# Fitting a minibinder to a pyridoxamine 5'-phosphate oxidase family protein

A tryptophan sits on one of the target's helices, offering a broad nonpolar face in a site dotted with charges. The target is a pyridoxamine 5'-phosphate oxidase family protein from a Gammaproteobacteria bacterium, and its partner is a 67-residue minibinder. Every structure and outcome here is computed rather than measured.

Target: MNRSRNRRIRMTRDQLLSSPRLGILITQRSSGVMAGVPMGVPVWFQWDGGVLSCFASKTSAKIKRLQSDPRASLLVTNVVGEPEGWVAFDGRFEIHDEGGIQLAEQLSPLYWNLDDPAKRAELEGWKQVPHAFVRLTMRPERIREGR

Starting binder: MDEFLELLKVLDGKPASEESLIALLQIRDDDPEEPIELQILDVYADGGYFYIIAKEDGEIYEVRFKR

This is the structural model for those sequences.
Amino acid sequence: MNRSRNRRIRMTRDQLLSSPRLGILITQRSSGVMAGVPMGVPVWFQWDGGVLSCFASKTSAKIKRLQSDPRASLLVTNVVGEPEGWVAFDGRFEIHDEGGIQLAEQLSPLYWNLDDPAKRAELEGWKQVPHAFVRLTMRPERIREGR
Amino acid sequence: MDEFLELLKVLDGKPASEESLIALLQIRDDDPEEPIELQILDVYADGGYFYIIAKEDGEIYEVRFKR
């Protein structure tokens, strides 16, 4: 029987998310010549216990956009050369004044080799200014997966 | 003062790499069409250093990282 012969091997959501990846955070633009055109920026993220979490600089443009319209999507995809797969989380982000630096500390060893002096120095600098960071959380209203 | 400028000042003189600076700028997420008070004017490498040039309230700040 040839049903198990697949020309392309695809990753499941669990396989895709089993290692750290950049997520593309997609938010609404409310002003300027590109108003109404979504804005996509890369972020580190955590998917745990049904909650999607990110951190950002408190004064960043993405925070301003989410304050204006909390609706967002976060897209995660394979890189070229891997089996194909993607997942998207749609919902609304809540912005918290606490927990941002804690998430940054939690995620940094997953995304960086902290034996690298440049990355270690940057993380240590972040920890000296914890009030510069916010935590973003979403319980997705929709989870979409590509096959 | 923008708290991101405070962070840049703490990092002044510290080691950096292209990858660590890209990550730092990504948590900032500047958008020239939605400008905010603190502006990142330039990011470049020169003479064994990386530089970030920032502006807030008409003042120019130079932050230098060891390459």

That tryptophan is W126, and the binder meets it with L7 from helix 1 and I27 from helix 2. Each mutant below is made from, and compared with, the best design so far, called the parent.

## A16->S

Problem: Does A16->S disrupt the binder's association with the target?

Solution: Yes, predicted association is badly disrupted. This loop alanine only grazes target A118, yet serine leaves no reliable binding pose. So slight a contact does not explain the loss.

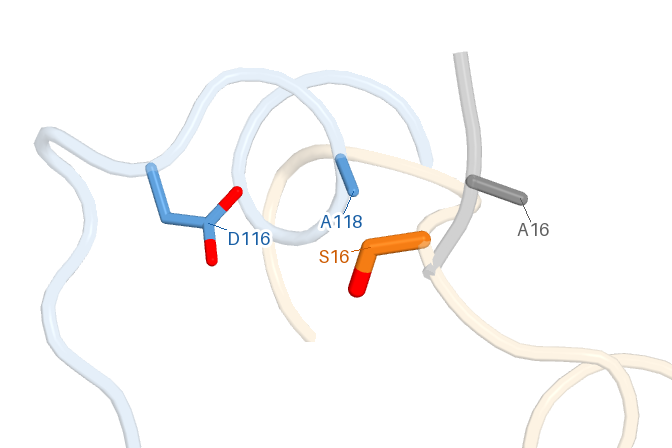
A16->S laid onto the parent's pose near target D116 and A118, with the old side chain gray, the new one orange and target residues blue. Here and below, any dashes link polar atoms that lie close in one sampled model; some don't hold up in repeat predictions, and the text doesn't count them.

## E33->F + I36->L

Problem: Would E33->F + I36->L disrupt binding?

Solution: No, the pair enhances predicted binding, and this mutant becomes the parent. In the loop after helix 2, glutamate 33 only skims target V33 and M34, whereas phenylalanine rests against both. Leucine 36 settles onto target S60, A61 and K64, and binder D31 gains a salt bridge to target R29. Better nonpolar packing probably helps, though neither replacement can be credited alone.

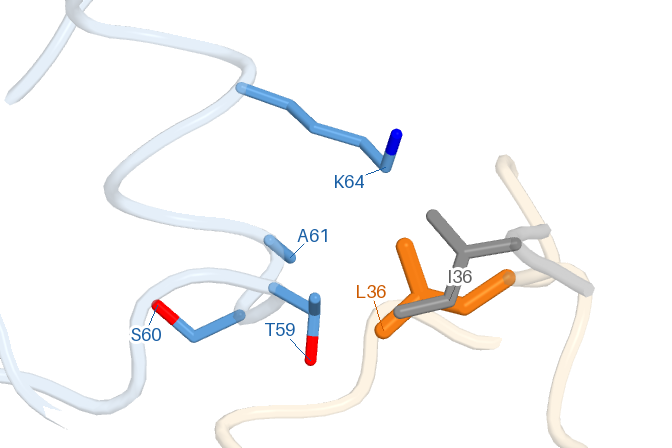
I36->L beside target T59, S60, A61 and K64.

## E3->P

Problem: Does E3->P reduce binding?

Solution: No, it increases predicted binding and is carried forward. Proline lies against target H131 and A132, as glutamate does. Elsewhere, binder D31 gains a salt bridge to target R65, while L36 leaves target A61. Proline's rigid ring often suits the start of a helix, so it may steady helix 1.

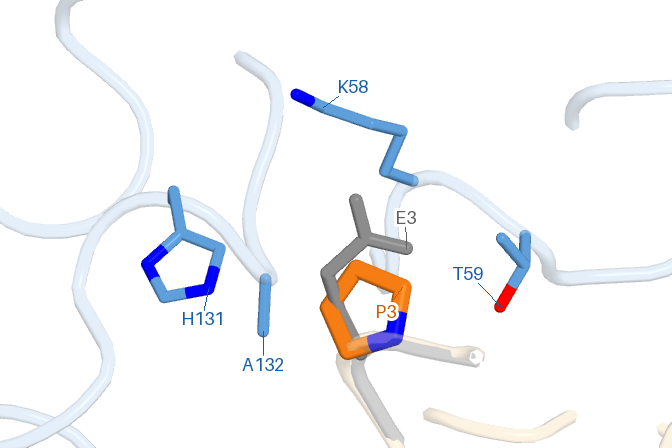
E3->P with target K58, T59, H131 and A132.

## R28->S

Problem: True or false: R28->S would cost the binder some binding.

Solution: True, much of the predicted binding is lost. Arginine at the end of helix 2 hydrogen-bonds to target T59, and with serine no convincing complex emerges. Serine may be too small to engage that target loop.

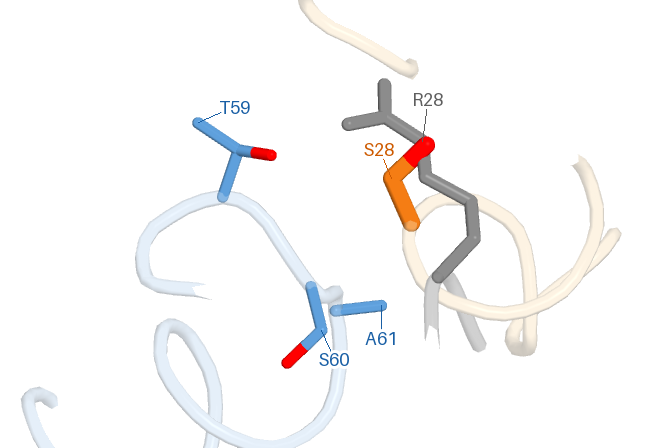
R28->S next to target T59, S60 and A61.

## A16->E

Problem: With A16->E, does the binder become less sticky toward the target?

Solution: Yes, it is predicted to be far less sticky. Alanine's faint contact with target A118 gives way to an uncertain pose. Since serine also fails, this binder loop may need a small nonpolar residue to hold its shape.

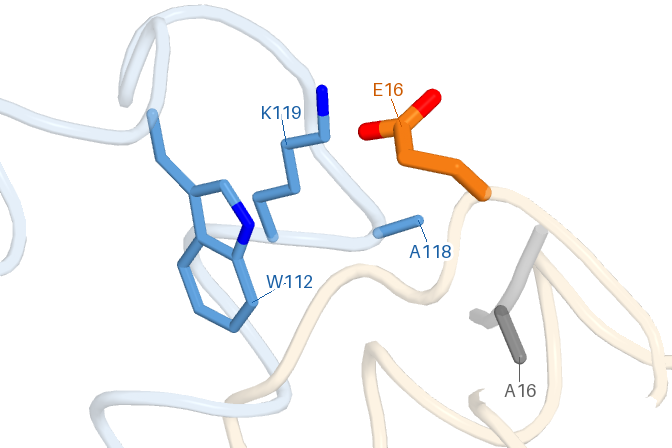
A16->E laid onto the parent's pose near target W112, A118 and K119.

## D29->N

Problem: Does D29->N disrupt association?

Solution: Yes, modelled association is severely disrupted. Just past helix 2, D29 forms salt bridges with target K62 and R65 and hydrogen-bonds to the backbone of A61 and K62. Asparagine has a similar shape but yields no dependable pose, suggesting that the negative charge matters.

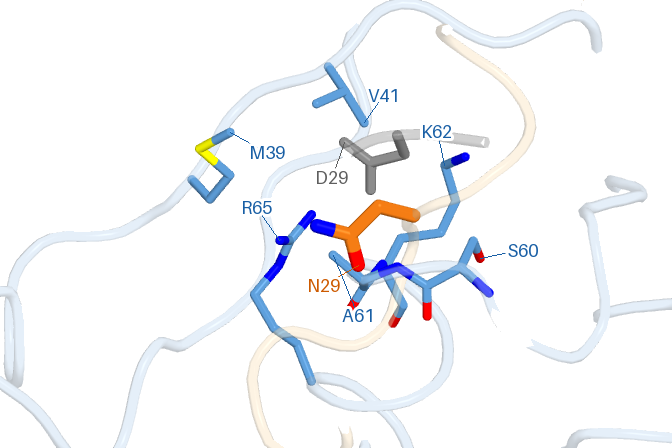
D29->N on the parent's pose, with target A61, K62 and R65.

## L11->F + P15->M

Problem: Would L11->F + P15->M disrupt binding?

Solution: Yes, predicted binding falls sharply. Phenylalanine in helix 1 keeps leucine's contact with target E122 and adds G125, but methionine in the following loop gives up proline's hold on target A121. Nearby packing shifts too, with binder V10 leaving target V129 and S20 leaving target A118. Either extra bulk or a looser loop could be responsible.

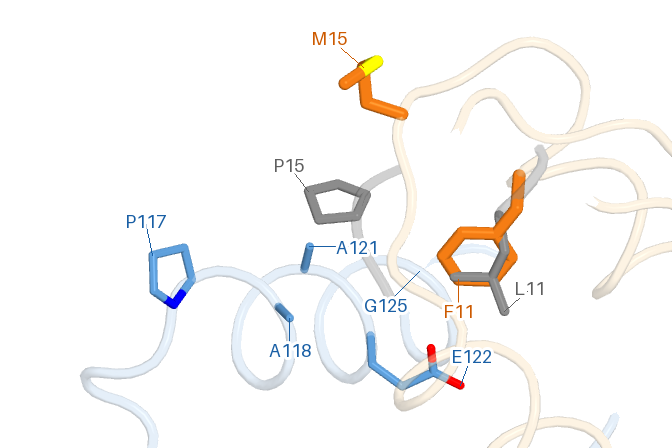
L11->F + P15->M against target A118, A121, E122 and G125.

## D2->W + K14->S + E34->R

Problem: Does D2->W + K14->S + E34->R reduce binding?

Solution: Yes, it greatly reduces predicted binding, leaving no trustworthy pose. Among these loop residues, D2 hydrogen-bonds to target T59, while K14 and E34 merely brush target A121 and K64, respectively. Tryptophan cannot accept a hydrogen bond as aspartate does, and arginine may repel K64, but the effects cannot be separated.

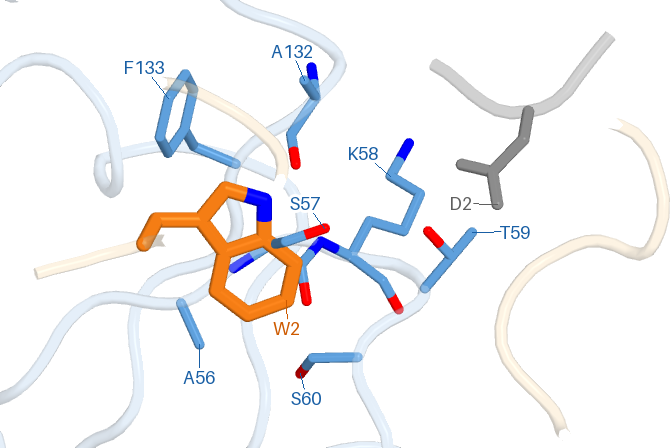
D2->W on the parent's pose, near target K58, T59 and A132.

## D29->W + L36->N

Problem: True or false: D29->W + L36->N would cost the binder some binding.

Solution: True, the predicted loss is large, and the binder cannot be placed reliably. Tryptophan removes the charge that pairs with target K62 and R65, while asparagine puts a polar group where leucine leans on target S60 and K64. Both loop replacements may contribute.

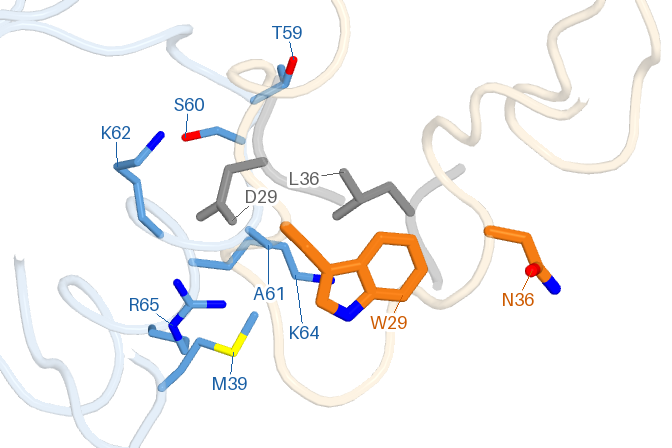
D29->W + L36->N on the parent's pose, beside target S60, K62, K64 and R65.

## K14->G + E19->Y + E34->N

Problem: With K14->G + E19->Y + E34->N, does the binder become less sticky?

Solution: Yes, much less sticky in the prediction. E19 in helix 2 forms a salt bridge with target K119, which tyrosine scarcely reaches. In the loops, glycine 14 loses a light touch on target A121, and asparagine 34 drifts from target K64 toward R29, S31 and G32. Losing the K119 pairing may outweigh any relief from E19's like-charged neighbor, target D116, though no replacement is isolated.

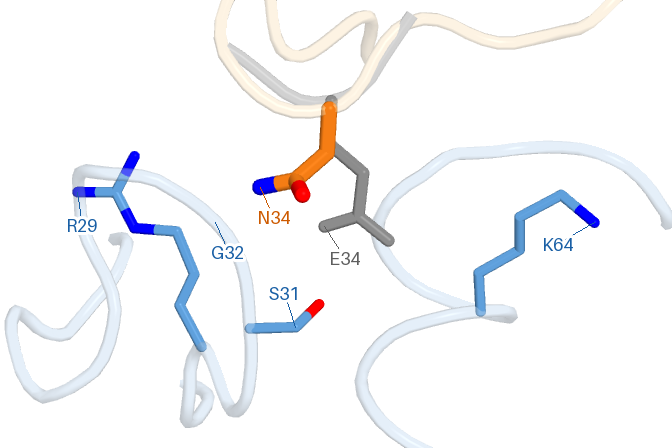
E34->N with target R29, S31, G32 and K64.

## E6->H

Problem: Does E6->H disrupt association?

Solution: Yes, computed association is strongly disrupted. Glutamate in helix 1 hydrogen-bonds to target H131, whereas histidine finds no lasting partner. The links from binder R28 to target T59 and from D31 to target R65 also vanish, hinting that E6 helps seat the whole binder.

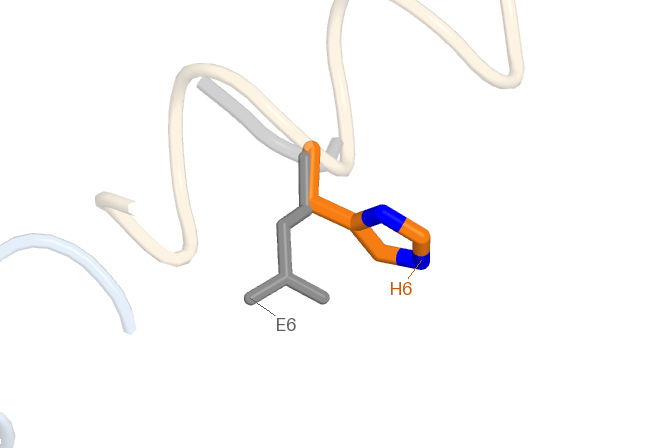
E6->H with the parent laid onto the mutant's pose, and no target residue near enough to draw.

## E34->D

Problem: Would E34->D disrupt binding?

Solution: No, predicted binding looks about the same, and the parent stays. The shorter acid turns a glancing contact with target K64 into a salt bridge, and binder I27 gains a backbone hydrogen bond to target S57. However, D31 loses its bridge to target R65, and L36 trades target K64 for A61. The gains and losses seem to cancel.

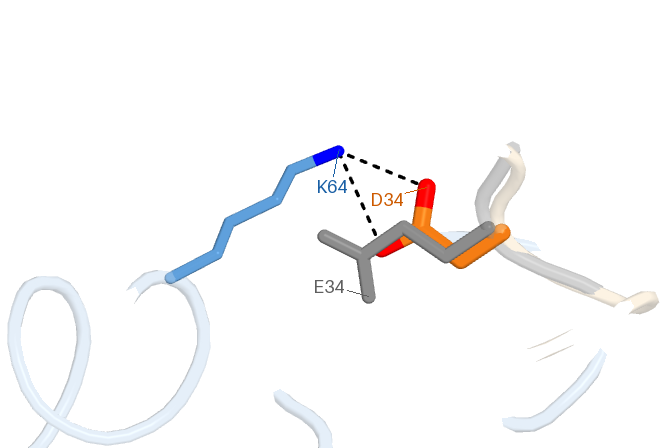
E34->D beside target K64.

## A23->G + L24->F + D29->G

Problem: Does A23->G + L24->F + D29->G reduce binding?

Solution: Yes, predicted binding drops steeply, with no settled pose. In the parent's helix 2, A23 rests on target W112 and L24 on target E122. Glycine may loosen that helix and phenylalanine may crowd it, but losing D29's salt bridges could be enough, judging by D29->N.

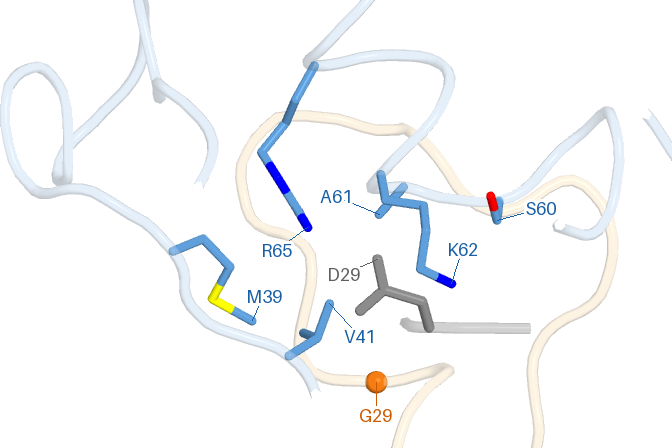
D29->G on the parent's pose, near target A61, K62 and R65.

## L24->R + R28->Y + V63->F

Problem: True or false: L24->R + R28->Y + V63->F would cost the binder some binding.

Solution: False; it gains predicted binding and becomes the parent. Arginine 24 keeps leucine's packing against target E122, with a salt bridge in place of a backbone hydrogen bond. Tyrosine 28 gives up the hydrogen bond to target T59 but lies across T59 and S60, its backbone bonding to that of A61. Given serine's failure there, size may matter more than charge. Position 63, in strand 3, has no steady contact before or after. The gain belongs to the three together.

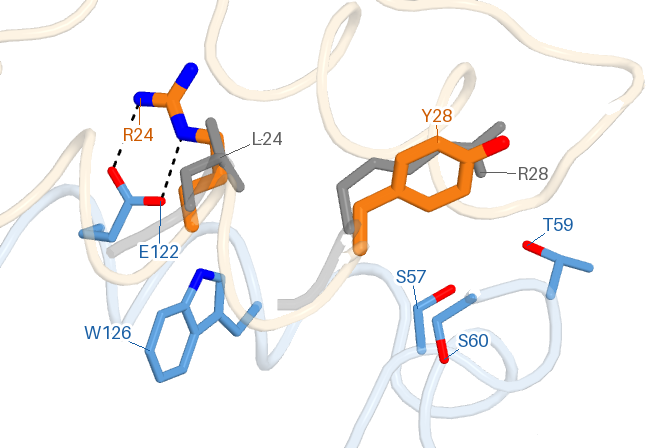
R28->Y + L24->R with target T59, S60, E122 and W126.

## L11->Q

Problem: With L11->Q, does the binder become less sticky?

Solution: Yes, it is expected to be far less sticky. Leucine now covers target E122 and G125, and glutamine produces no credible complex. Lacking a side chain, G125 exposes a flat stretch of helix that probably prefers a nonpolar partner.

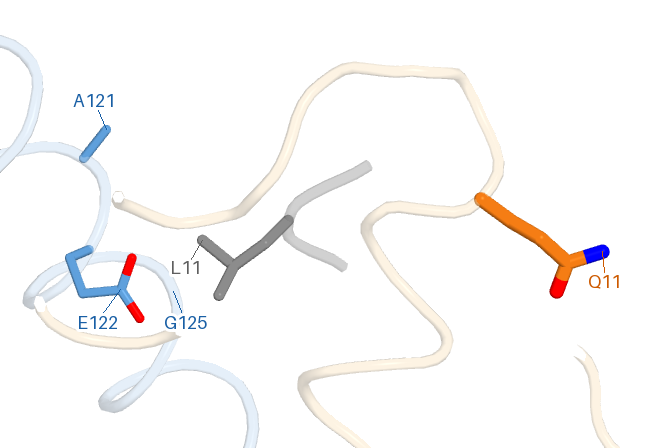
L11->Q on the parent's pose, by target A121, E122 and G125.

## E6->D + S17->A + I27->V

Problem: Does E6->D + S17->A + I27->V disrupt association?

Solution: Yes, predicted association is heavily disrupted, and no clear pose remains. I27 nestles among target F55, A56, S57, W126 and F133, a pocket that valine may underfill. Aspartate may fall short of E6's partner, target H131, while loop residue S17 hardly meets target A118. Any of the three could contribute.

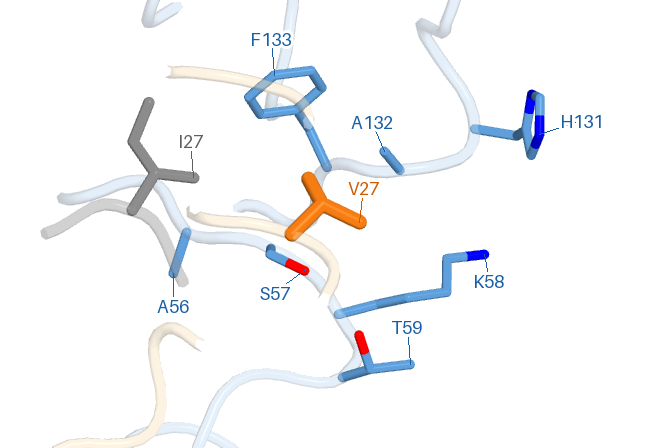
I27->V on the parent's pose, near target A56, S57 and F133.

## The resulting design

The best design carries E3->P + L24->R + R28->Y + E33->F + I36->L + V63->F. It is predicted to bind far better than the start, with a confidently modelled interface.

Final binder: MDPFLELLKVLDGKPASEESLIARLQIYDDDPFEPLELQILDVYADGGYFYIIAKEDGEIYEFRFKR

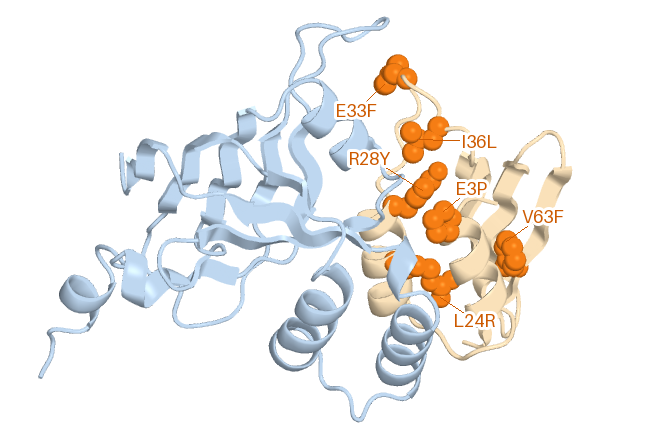
The final complex, with the target pale blue, the binder pale orange and changed side chains as orange spheres.

## What this target wants

The predictions favor nonpolar packing flanked by matched charges. Binder L7, V10 and L11 cover the target helix bearing W126, and I27 fills the adjacent aromatic pocket. Single replacements support keeping aspartate at 29 for target K62 and R65, glutamate at 6 for target H131, leucine at 11 and alanine at 16. They also favor proline at 3 and a large side chain at 28.

Combined replacements suggest, less directly, an acid at 19 for target K119, arginine at 24 for target E122, and hydrophobic residues at 33 and 36 for the patches around target V33 and A61.

The predictions disfavor neutralizing binder position 29, shrinking 28 to serine, or making 11 or 16 polar. They also caution against judging by one contact: a residue that hardly meets the target can be sensitive, and a new salt bridge may bring no net gain.